The target is an aromatic ring-cleaving dioxygenase from Pseudomonadota.

Target sequence: MSNIPQHINPIVAYHSHIYFTAETRHIAEQLNEELQDLFKIWDYRWLDASNGLHPTPMFRFAILKEDFSRYVEWILTRRQGLNVLVHAITGNDYIDHSYLTLWLGEQLQLGLEPMRKREEERQAQGVTNHQSDVFLTGLDINQAGKIRYKAGDDSYKARNITPQHPTNS

Starting minibinder sequence: MTLKELYEAIRAAKTEEEKYEAYRALFKFLYDKKGKPFDDFSTNSVEELAEFTREFVEELKKQGFDTKGLVVRILDFIFRQY

Computed backbone of the complex, before any changes:
Amino acid sequence: MSNIPQHINPIVAYHSHIYFTAETRHIAEQLNEELQDLFKIWDYRWLDASNGLHPTPMFRFAILKEDFSRYVEWILTRRQGLNVLVHAITGNDYIDHSYLTLWLGEQLQLGLEPMRKREEERQAQGVTNHQSDVFLTGLDINQAGKIRYKAGDDSYKARNITPQHPTNS
Amino acid sequence: MTLKELYEAIRAAKTEEEKYEAYRALFKFLYDKKGKPFDDFSTNSVEELAEFTREFVEELKKQGFDTKGLVVRILDFIFRQY
Repeated sequence: MSNIPQHINPIVAYHSHIYFTAETRHIAEQLNEELQDLFKIWDYRWLDASNGLHPTPMFRFAILKEDFSRYVEWILTRRQGLNVLVHAITGNDYIDHSYLTLWLGEQLQLGLEPMRKREEERQAQGVTNHQSDVFLTGLDINQAGKIRYKAGDDSYKARNITPQHPTNS
Repeated sequence: MTLKELYEAIRAAKTEEEKYEAYRALFKFLYDKKGKPFDDFSTNSVEELAEFTREFVEELKKQGFDTKGLVVRILDFIFRQY
């Protein structure tokens, strides 16, 4: 049974996760290229293993609010059977992953308990929508489109490497 | 690195690179104390990372460091990696 949030902070941006397996990784690689040809993204991670939060491999990125409807239309038609999560970024990761979600395909079971506990600690310290929290959880929105990411690149250094996106945005 | 040095590096970090290196040093230290390997944030258990964070901050508190907001700051970084 999910709790209905008493308060929801403004949506700053969206994250989307595209889930895959070893057998479908090639589809995720193709989607990664299409995505970056069509959208300015940031806050990118590619994880080839589960770590207890996401139950299968996935890649994740941030999408501008202004691109939300166009992104959803694209991923609806292009996901090729992959499960996809789209969730809001509000500064409350637990609510963002448990309530402010759109699932395409199967709704996967996320490891939400550590996230819920973290949110309790944030609330106990009065940290719910602090500017630094938005930067840490939604990343610097000014980074949208500044880096083109290669599939499989999950290193911190990938976020600091600049070849720029092509200029035909 | 000592506990104090780890704390000071975390407090001083400004850039994303400095933050990453400070937290990587922290978790290498914490995992070494447990006799467990630390590889990086993408492969180690989120639950373990969170619990070790709480233990670290509690120990800092016992030693008289200013830990206001520190659990939240570290956990926010950890969860942002996913």

Every structure and effect described here comes from a computed prediction of the interface, and none is measured.

Carrying asparagine in place of both Ser42 and Val71, the binder is predicted to bind more strongly than the starting design. Binder position 42 lies in a loop, where serine grazes the target's Arg45, Leu47 and Asn51; asparagine extends that light contact to Trp46 and Asp48. In the binder's fourth helix, Val71 only brushes the target's Glu121 and Gln125, whereas the amide of Asn71 forms a hydrogen bond with Gln125. Either mutation could account for the gain, and both are carried forward in what is now the working design.

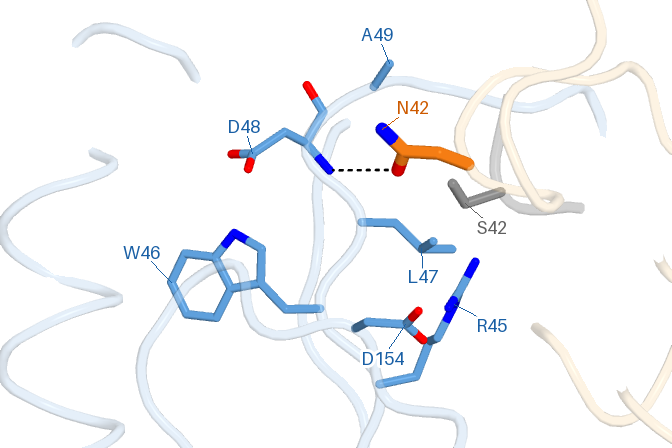
Asparagine (orange) in place of the binder's Ser42 (gray), with target residues Arg45 to Ala49 and Asp154 in blue. In every panel, a dashed line is a polar contact in that particular model; some don't hold up in repeat predictions, and the text doesn't count them.

The next variant tests tryptophan in place of Phe79, and the result is a looser predicted binder than the working design. Phe79, in the fourth helix, rests against Pro114, Met115 and Arg118 on a target helix. Tryptophan meets the same residues, so the contacts do not explain the loss, though its larger ring may fit this surface less comfortably. Phe79 stays.

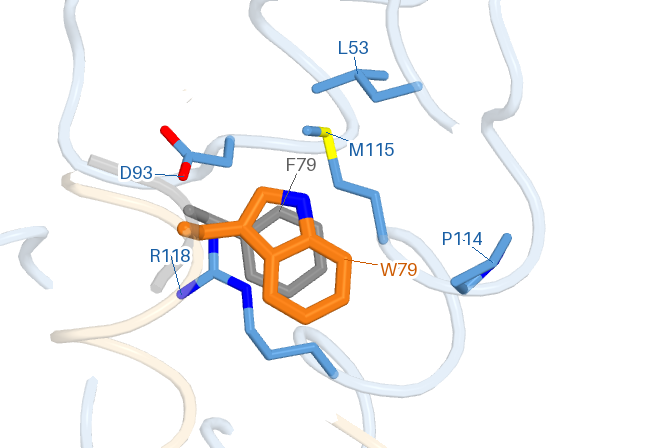
Tryptophan in place of the binder's Phe79, with the target's Leu53, Asp93, Pro114, Met115 and Arg118.

In the variant with isoleucine in place of Asn44 and aspartate in place of Glu47, predicted recognition of the target is far poorer. Beforehand, the binder's loop residue Asn44 lightly touches the target's Asn51, and its Glu47, in the third helix, leans on the target's Pro114. Afterward the binder cannot be placed reliably, so there are no new contacts to interpret. A branched, nonpolar residue might disturb the loop, or the shorter aspartate might fall short of Pro114. Neither mutation is kept.

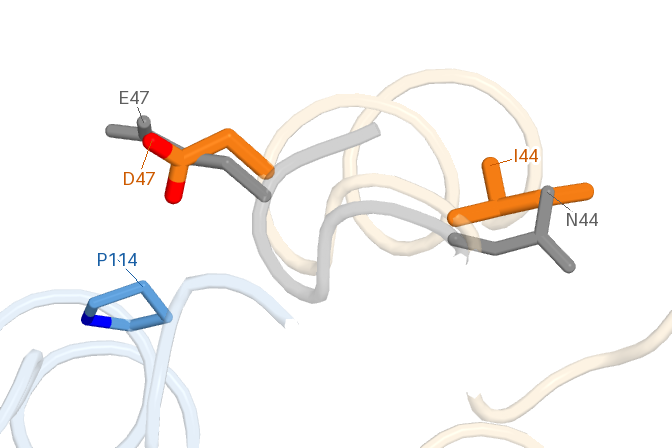
Aspartate in place of the binder's Glu47 and isoleucine in place of its Asn44, with the target's Pro114.

Arginine in place of Lys19: a probable wash for predicted binding. This position is in the binder's second helix, and neither side chain makes a lasting contact with the target. Exchanging one positive residue for another here plausibly changes little that the target encounters. The working design retains lysine.

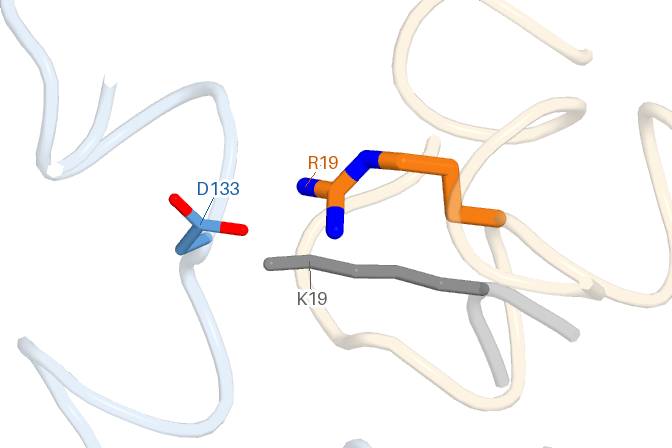
Arginine in place of the binder's Lys19, with the target's Asp133.

It would seem that asparagine in place of Ser45, together with leucine in place of Asn71, leaves predicted affinity higher. In the binder's loop, Ser45 skims the target's Asn51, and Asn45 reaches Gly52 as well. The neighboring binder residue Val46 now settles against the target's Gly52 and Leu53, while the binder's Thr43 eases away from target Ala49. Leu71 gives up the hydrogen bond to the target's Gln125 and only brushes that residue and Glu121, so a design can improve without that bond. This variant cannot divide the credit between its mutations, and both enter the working design.

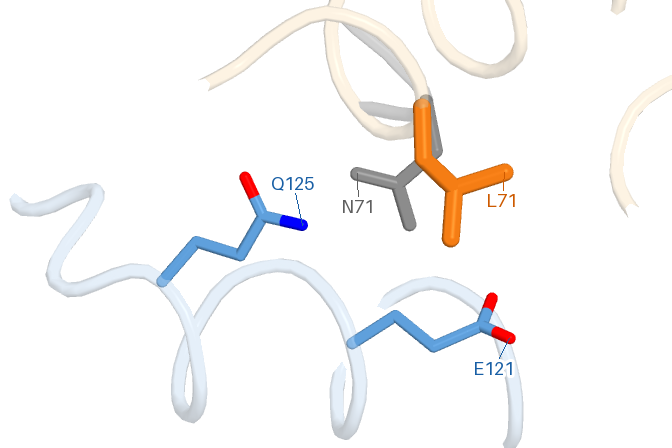
Leucine in place of the binder's Asn71, with the target's Glu121 and Gln125.

With glycine in place of Thr43, the binder is expected to be stronger than the working design. Threonine at this loop position makes only glancing contact with the target's Ala49, and glycine does much the same with Ala49 and Ser50. The more telling change is next door, where the binder's Asn42 gains a hydrogen bond to the backbone of target Asp48. Glycine permits backbone angles that threonine resists, which may let the loop bring Asn42 into position. Elsewhere, the binder's Tyr20 leaves target Tyr156, and its Asp76 no longer sits near the like charge of target Asp133. Gly43 is carried forward.

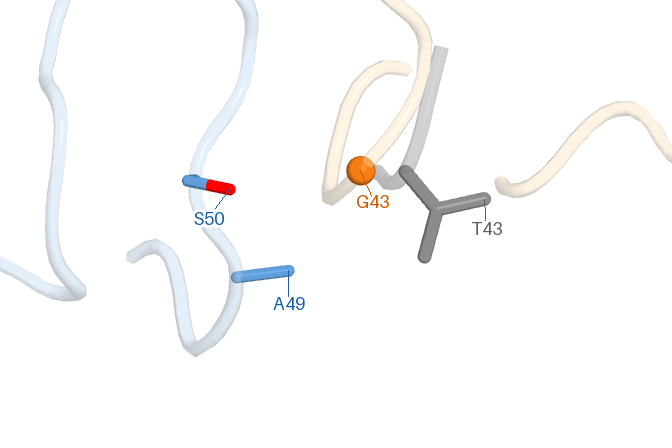
Glycine in place of the binder's Thr43, with the target's Ala49 and Ser50.

Serine in place of Asn42 and proline in place of Val46 are evaluated together, and the modelled binder holds the target more loosely. Ser42 loses the asparagine's contact with target Leu47 and its bond to Asp48, and merely grazes Asp154. Val46, in the binder's third helix, makes a backbone-to-backbone hydrogen bond with target Asn51 and lies against Gly52 and Leu53. Proline, which has no backbone NH to donate, just rests on Asn51. The binder shifts, and the backbone of its Asp40 loses a hydrogen bond to target Arg45. Either mutation could be costly, and both are dropped.

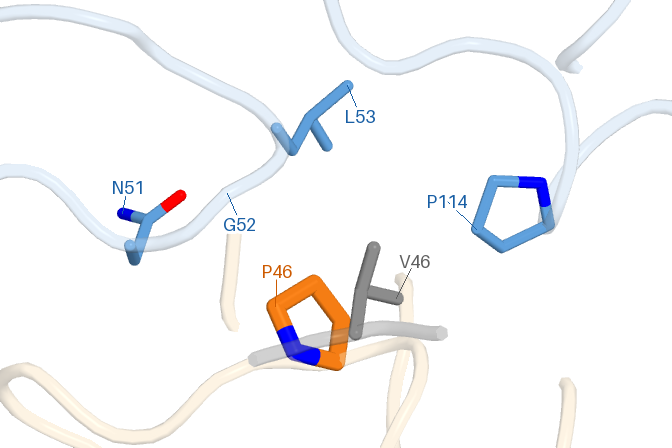
Proline in place of the binder's Val46, with the target's Asn51, Gly52, Leu53 and Pro114.

In the variant with serine in place of Asn45, computed recognition of the target is poorer. Back at its starting identity, this loop residue still grazes the target's Asn51 but no longer reaches Gly52. The binder moves, and its Val46 comes away from target Gly52 and Leu53, although its Tyr20 regains target Tyr156. Those Val46 contacts first appeared with Asn45, so this single reversal suggests that asparagine helps by seating its neighbor. Asn45 remains.

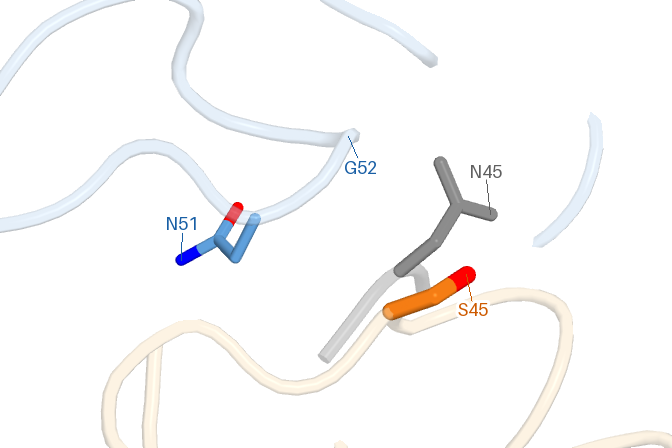
Serine in place of the binder's Asn45, with the target's Asn51 and Gly52.

Tyrosine in place of Arg54: a predicted impairment of binding. From the binder's third helix, Arg54 forms a salt bridge with the target's Glu121 and lies against Lys117, despite their shared positive charge. Neutral tyrosine removes that repulsion but also the salt bridge, and it scarcely reaches Lys117. As the binder repositions, its Glu51 loses a salt bridge to Lys117 too. New contacts, including binder Val72 with target Glu121 and binder Arg80 with target Thr137, apparently do not replace the paired charges. Arg54 is retained.

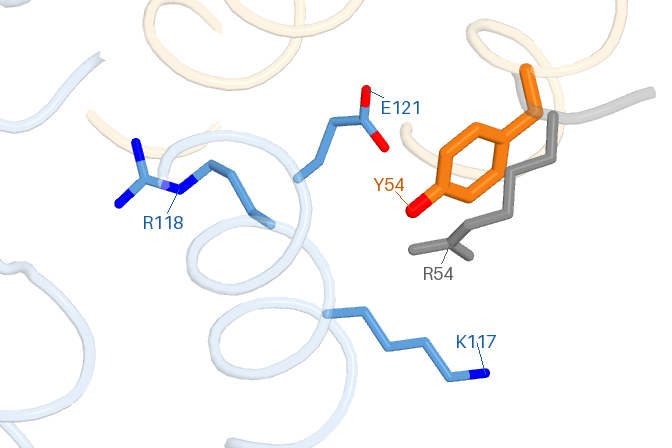
Tyrosine in place of the binder's Arg54, with the target's Lys117, Arg118 and Glu121.

Arginine in place of Leu75 and leucine in place of Phe79 appear to leave computed affinity far lower. Both are in the binder's fourth helix. Arg75 keeps the leucine's contact with target Arg118 and adds a salt bridge to Glu121, while Leu79 holds on to target Met115 and Arg118 but loses Pro114. The binder shifts and its loop rearranges: Gly43 gains a backbone bond to target Gly52, but the hydrogen bonds from binder Asp40, Asn42 and Val46 all disappear. A new salt bridge is thus no guarantee of a better interface. The blame cannot be assigned to one mutation, and neither is adopted.

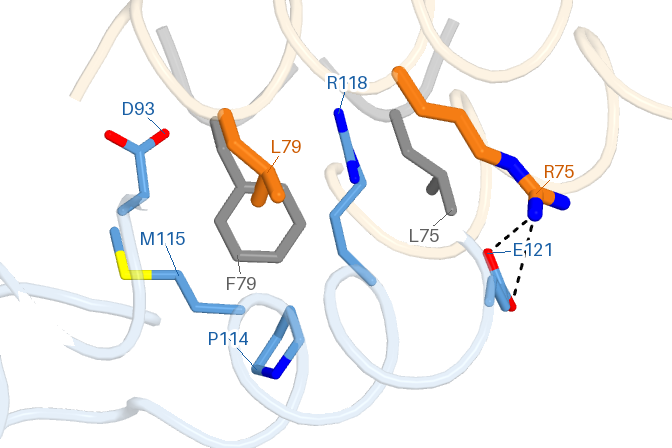
Leucine in place of the binder's Phe79 and arginine in place of its Leu75, with the target's Asp93, Pro114, Met115, Arg118 and Glu121.

Carrying serine in place of Asn42 and glutamine in place of Tyr82, the binder is predicted to be far weaker than the working design. Ser42 lacks the bond to target Asp48 and only skims Arg45, Leu47 and Asn51. Tyr82, at the binder's C terminus, lies against the target's Leu47 and Asn51 while its backbone bonds to His54. Glutamine keeps that backbone bond, bonds to Asn51 and meets Leu53, but loses Leu47. In the altered pose, binder Asp40 also parts from target Arg45, and binder Val46 from target Leu53. Both mutations are discarded.

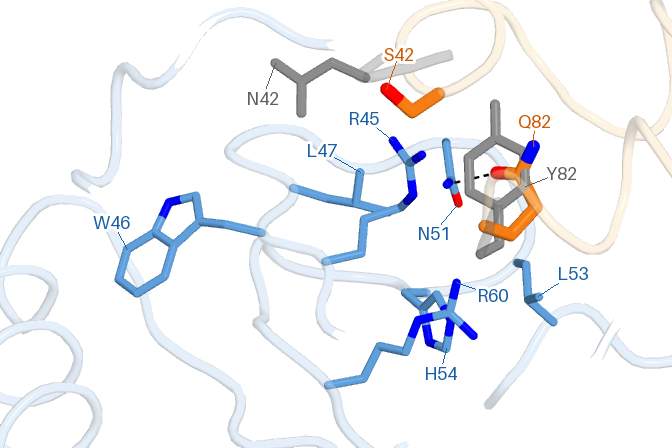
Glutamine in place of the binder's Tyr82 and serine in place of its Asn42, with target residues including Arg45, Leu47, Asn51, Leu53 and His54.

Here the mutation under test is tyrosine in place of Asn42, and the expected result is looser binding. Tyrosine still lies against the target's Leu47, but the hydrogen bond to the Asp48 backbone is gone, as is the bond between binder Asp40 and target Arg45. Covering Leu47 seems insufficient at this loop position, where a compact amide can also pair with the target's backbone. The working design keeps Asn42.

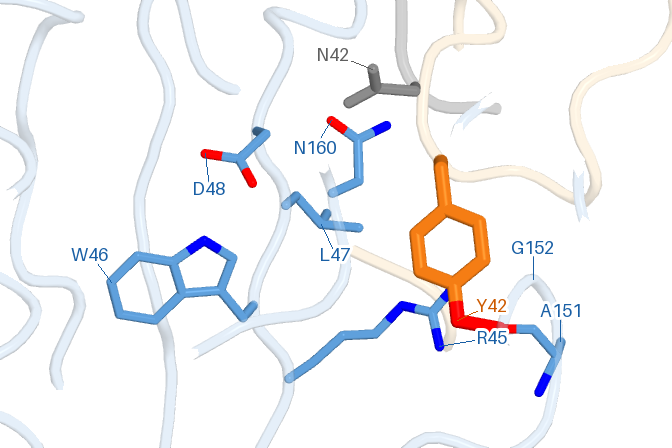
Tyrosine in place of the binder's Asn42, with target residues including Arg45, Trp46, Leu47 and Asp48.

In the variant with only glutamine in place of Tyr82, modelled recognition is far poorer. The terminal residue now rests on target Leu53, having lost Leu47, Asn51 and the backbone bond to His54. The binder slips, and although its Asn44 comes against target Asn51, its Asp40, Asn42 and Val46 lose their hydrogen bonds. This mutation is therefore enough for a large loss without any change at position 42. The broad tyrosine ring probably braces the binder against the same stretch of target that its loop grips. Tyr82 stays.

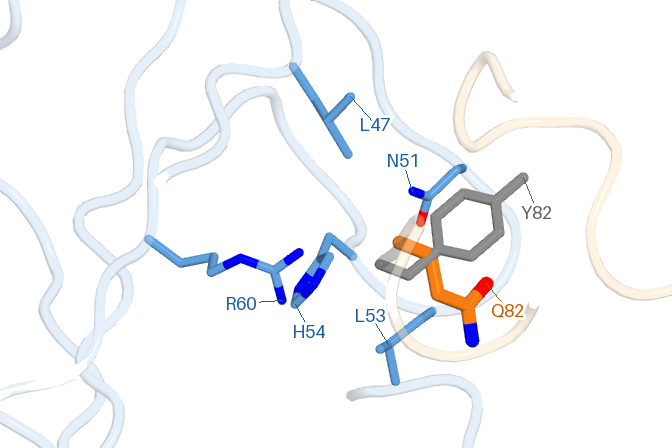
Glutamine in place of the binder's Tyr82, with the target's Leu47, Asn51, Leu53, His54 and Arg60.

Glutamine in place of both Phe41 and Asn45: a probable setback for predicted binding. In the binder's loop, Phe41 lightly touches the target's Arg45 and Leu47, whereas Gln41 lies against target Asp154. Gln45, one methylene longer than asparagine, finds no consistent partner. The binder takes a different pose with some new contacts, but its Asp40 and Asn42 lose their hydrogen bonds and its Val46 leaves target Gly52. Residues with little direct contact may still shape the loop, though these two effects cannot be separated. Neither mutation is carried forward.

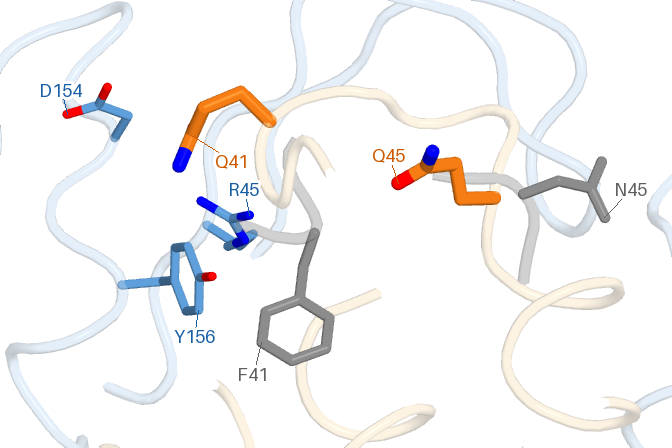
Glutamine in place of the binder's Phe41 and Asn45, with the old binder laid onto the new pose and the target's Arg45, Asp154 and Tyr156 drawn.

It would seem that phenylalanine in place of Asn42 leaves expected affinity lower. Its ring cannot make the asparagine's hydrogen bond to target Asp48, and it keeps no stable contact with the target at all. The binder moves, separating its Asp40 from target Arg45 and its Tyr82 from target Leu47. As with tyrosine, aromatic bulk looks like a poor exchange for the small amide in this loop, and Asn42 is kept.

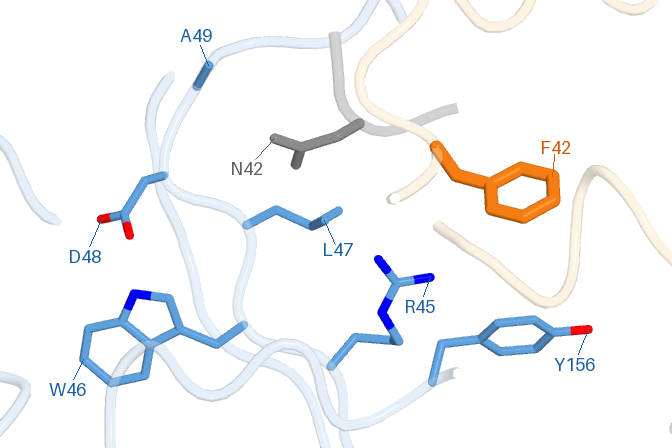
Phenylalanine in place of the binder's Asn42, with target residues Arg45 to Ala49 and Tyr156.

With isoleucine in place of Glu47 and alanine in place of Asp76, the binder is predicted to be weaker than the working design. Ile47, in the third helix, meets the target's Pro114 just as glutamate does. In the fourth helix, Asp76 forms salt bridges with the target's Arg118 and Arg122, whereas the short, neutral alanine hardly reaches Arg118. The binder also shifts. The lost charge pairing is the likelier cause, but neither mutation is tested alone, and both are set aside.

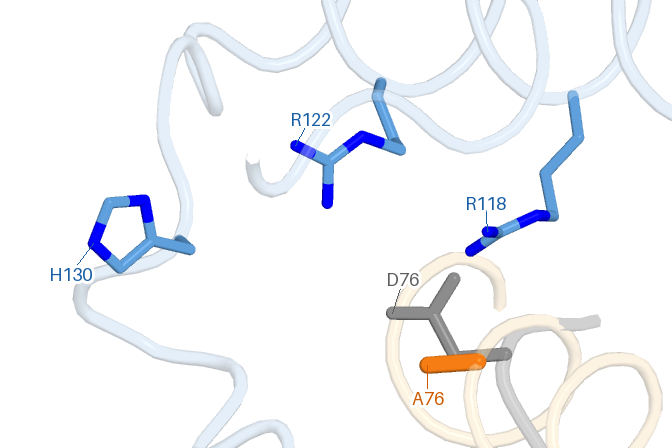
Alanine in place of the binder's Asp76, with the target's Arg118, Arg122 and His130.

The best design overall has asparagine in place of Ser42, glycine in place of Thr43, asparagine in place of Ser45 and leucine in place of Val71. It is predicted to bind far better than the starting design, and its interface is modelled with confidence.

Final sequence: MTLKELYEAIRAAKTEEEKYEAYRALFKFLYDKKGKPFDDFNGNNVEELAEFTREFVEELKKQGFDTKGLLVRILDFIFRQY

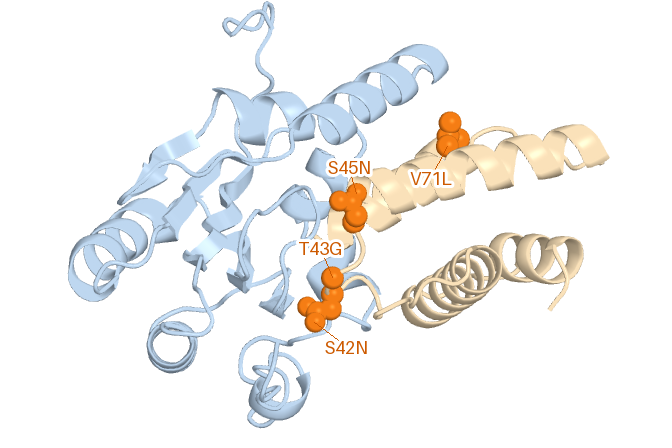
The whole final complex, with the target in pale blue, the binder in pale orange and the side chains that differ from the start as orange spheres.

The predictions favor a binder that holds two parts of this target at once. The first is the strand and loop running from the target's Arg45 to His54, where the hydrogen bonds rely on backbone atoms and loop shape appears to matter greatly. Here the binder does best with asparagine at 42 to bond to target Asp48, flexible glycine at 43, and asparagine at 45, which seems to seat Val46 against target Asn51, Gly52 and Leu53. An aromatic tyrosine at 82 covers target Leu47 and Asn51. The backbones of binder Asp40 and Gln81 add bonds to target Arg45, and that of binder Arg80 to target Arg60.

The second is the target's helical surface from Pro114 to Gln125, where the predictions favor nonpolar side chains alongside complementary charges. The binder's Val72, Leu75 and Phe79 supply the packing, and its Glu47 rests on Pro114. Its Glu51 pairs with target Lys117, its Arg54 with target Glu121, and its Asp76 with target Arg118 and Arg122. Binder Leu71 makes only light contact, and its own contribution is unresolved.

Single mutations in the binder argue against aromatic rings at 42, serine at 45, tyrosine at 54, tryptophan at 79 and especially glutamine at 82. Proline at 46, alanine at 76, isoleucine at 44 with aspartate at 47, and arginine at 75 with leucine at 79 also deserve caution, though each is seen only in a double mutation. The predictions repeatedly disfavor gaining new contacts at the expense of the hydrogen bonds made by the binder's Asp40, Asn42 and Val46.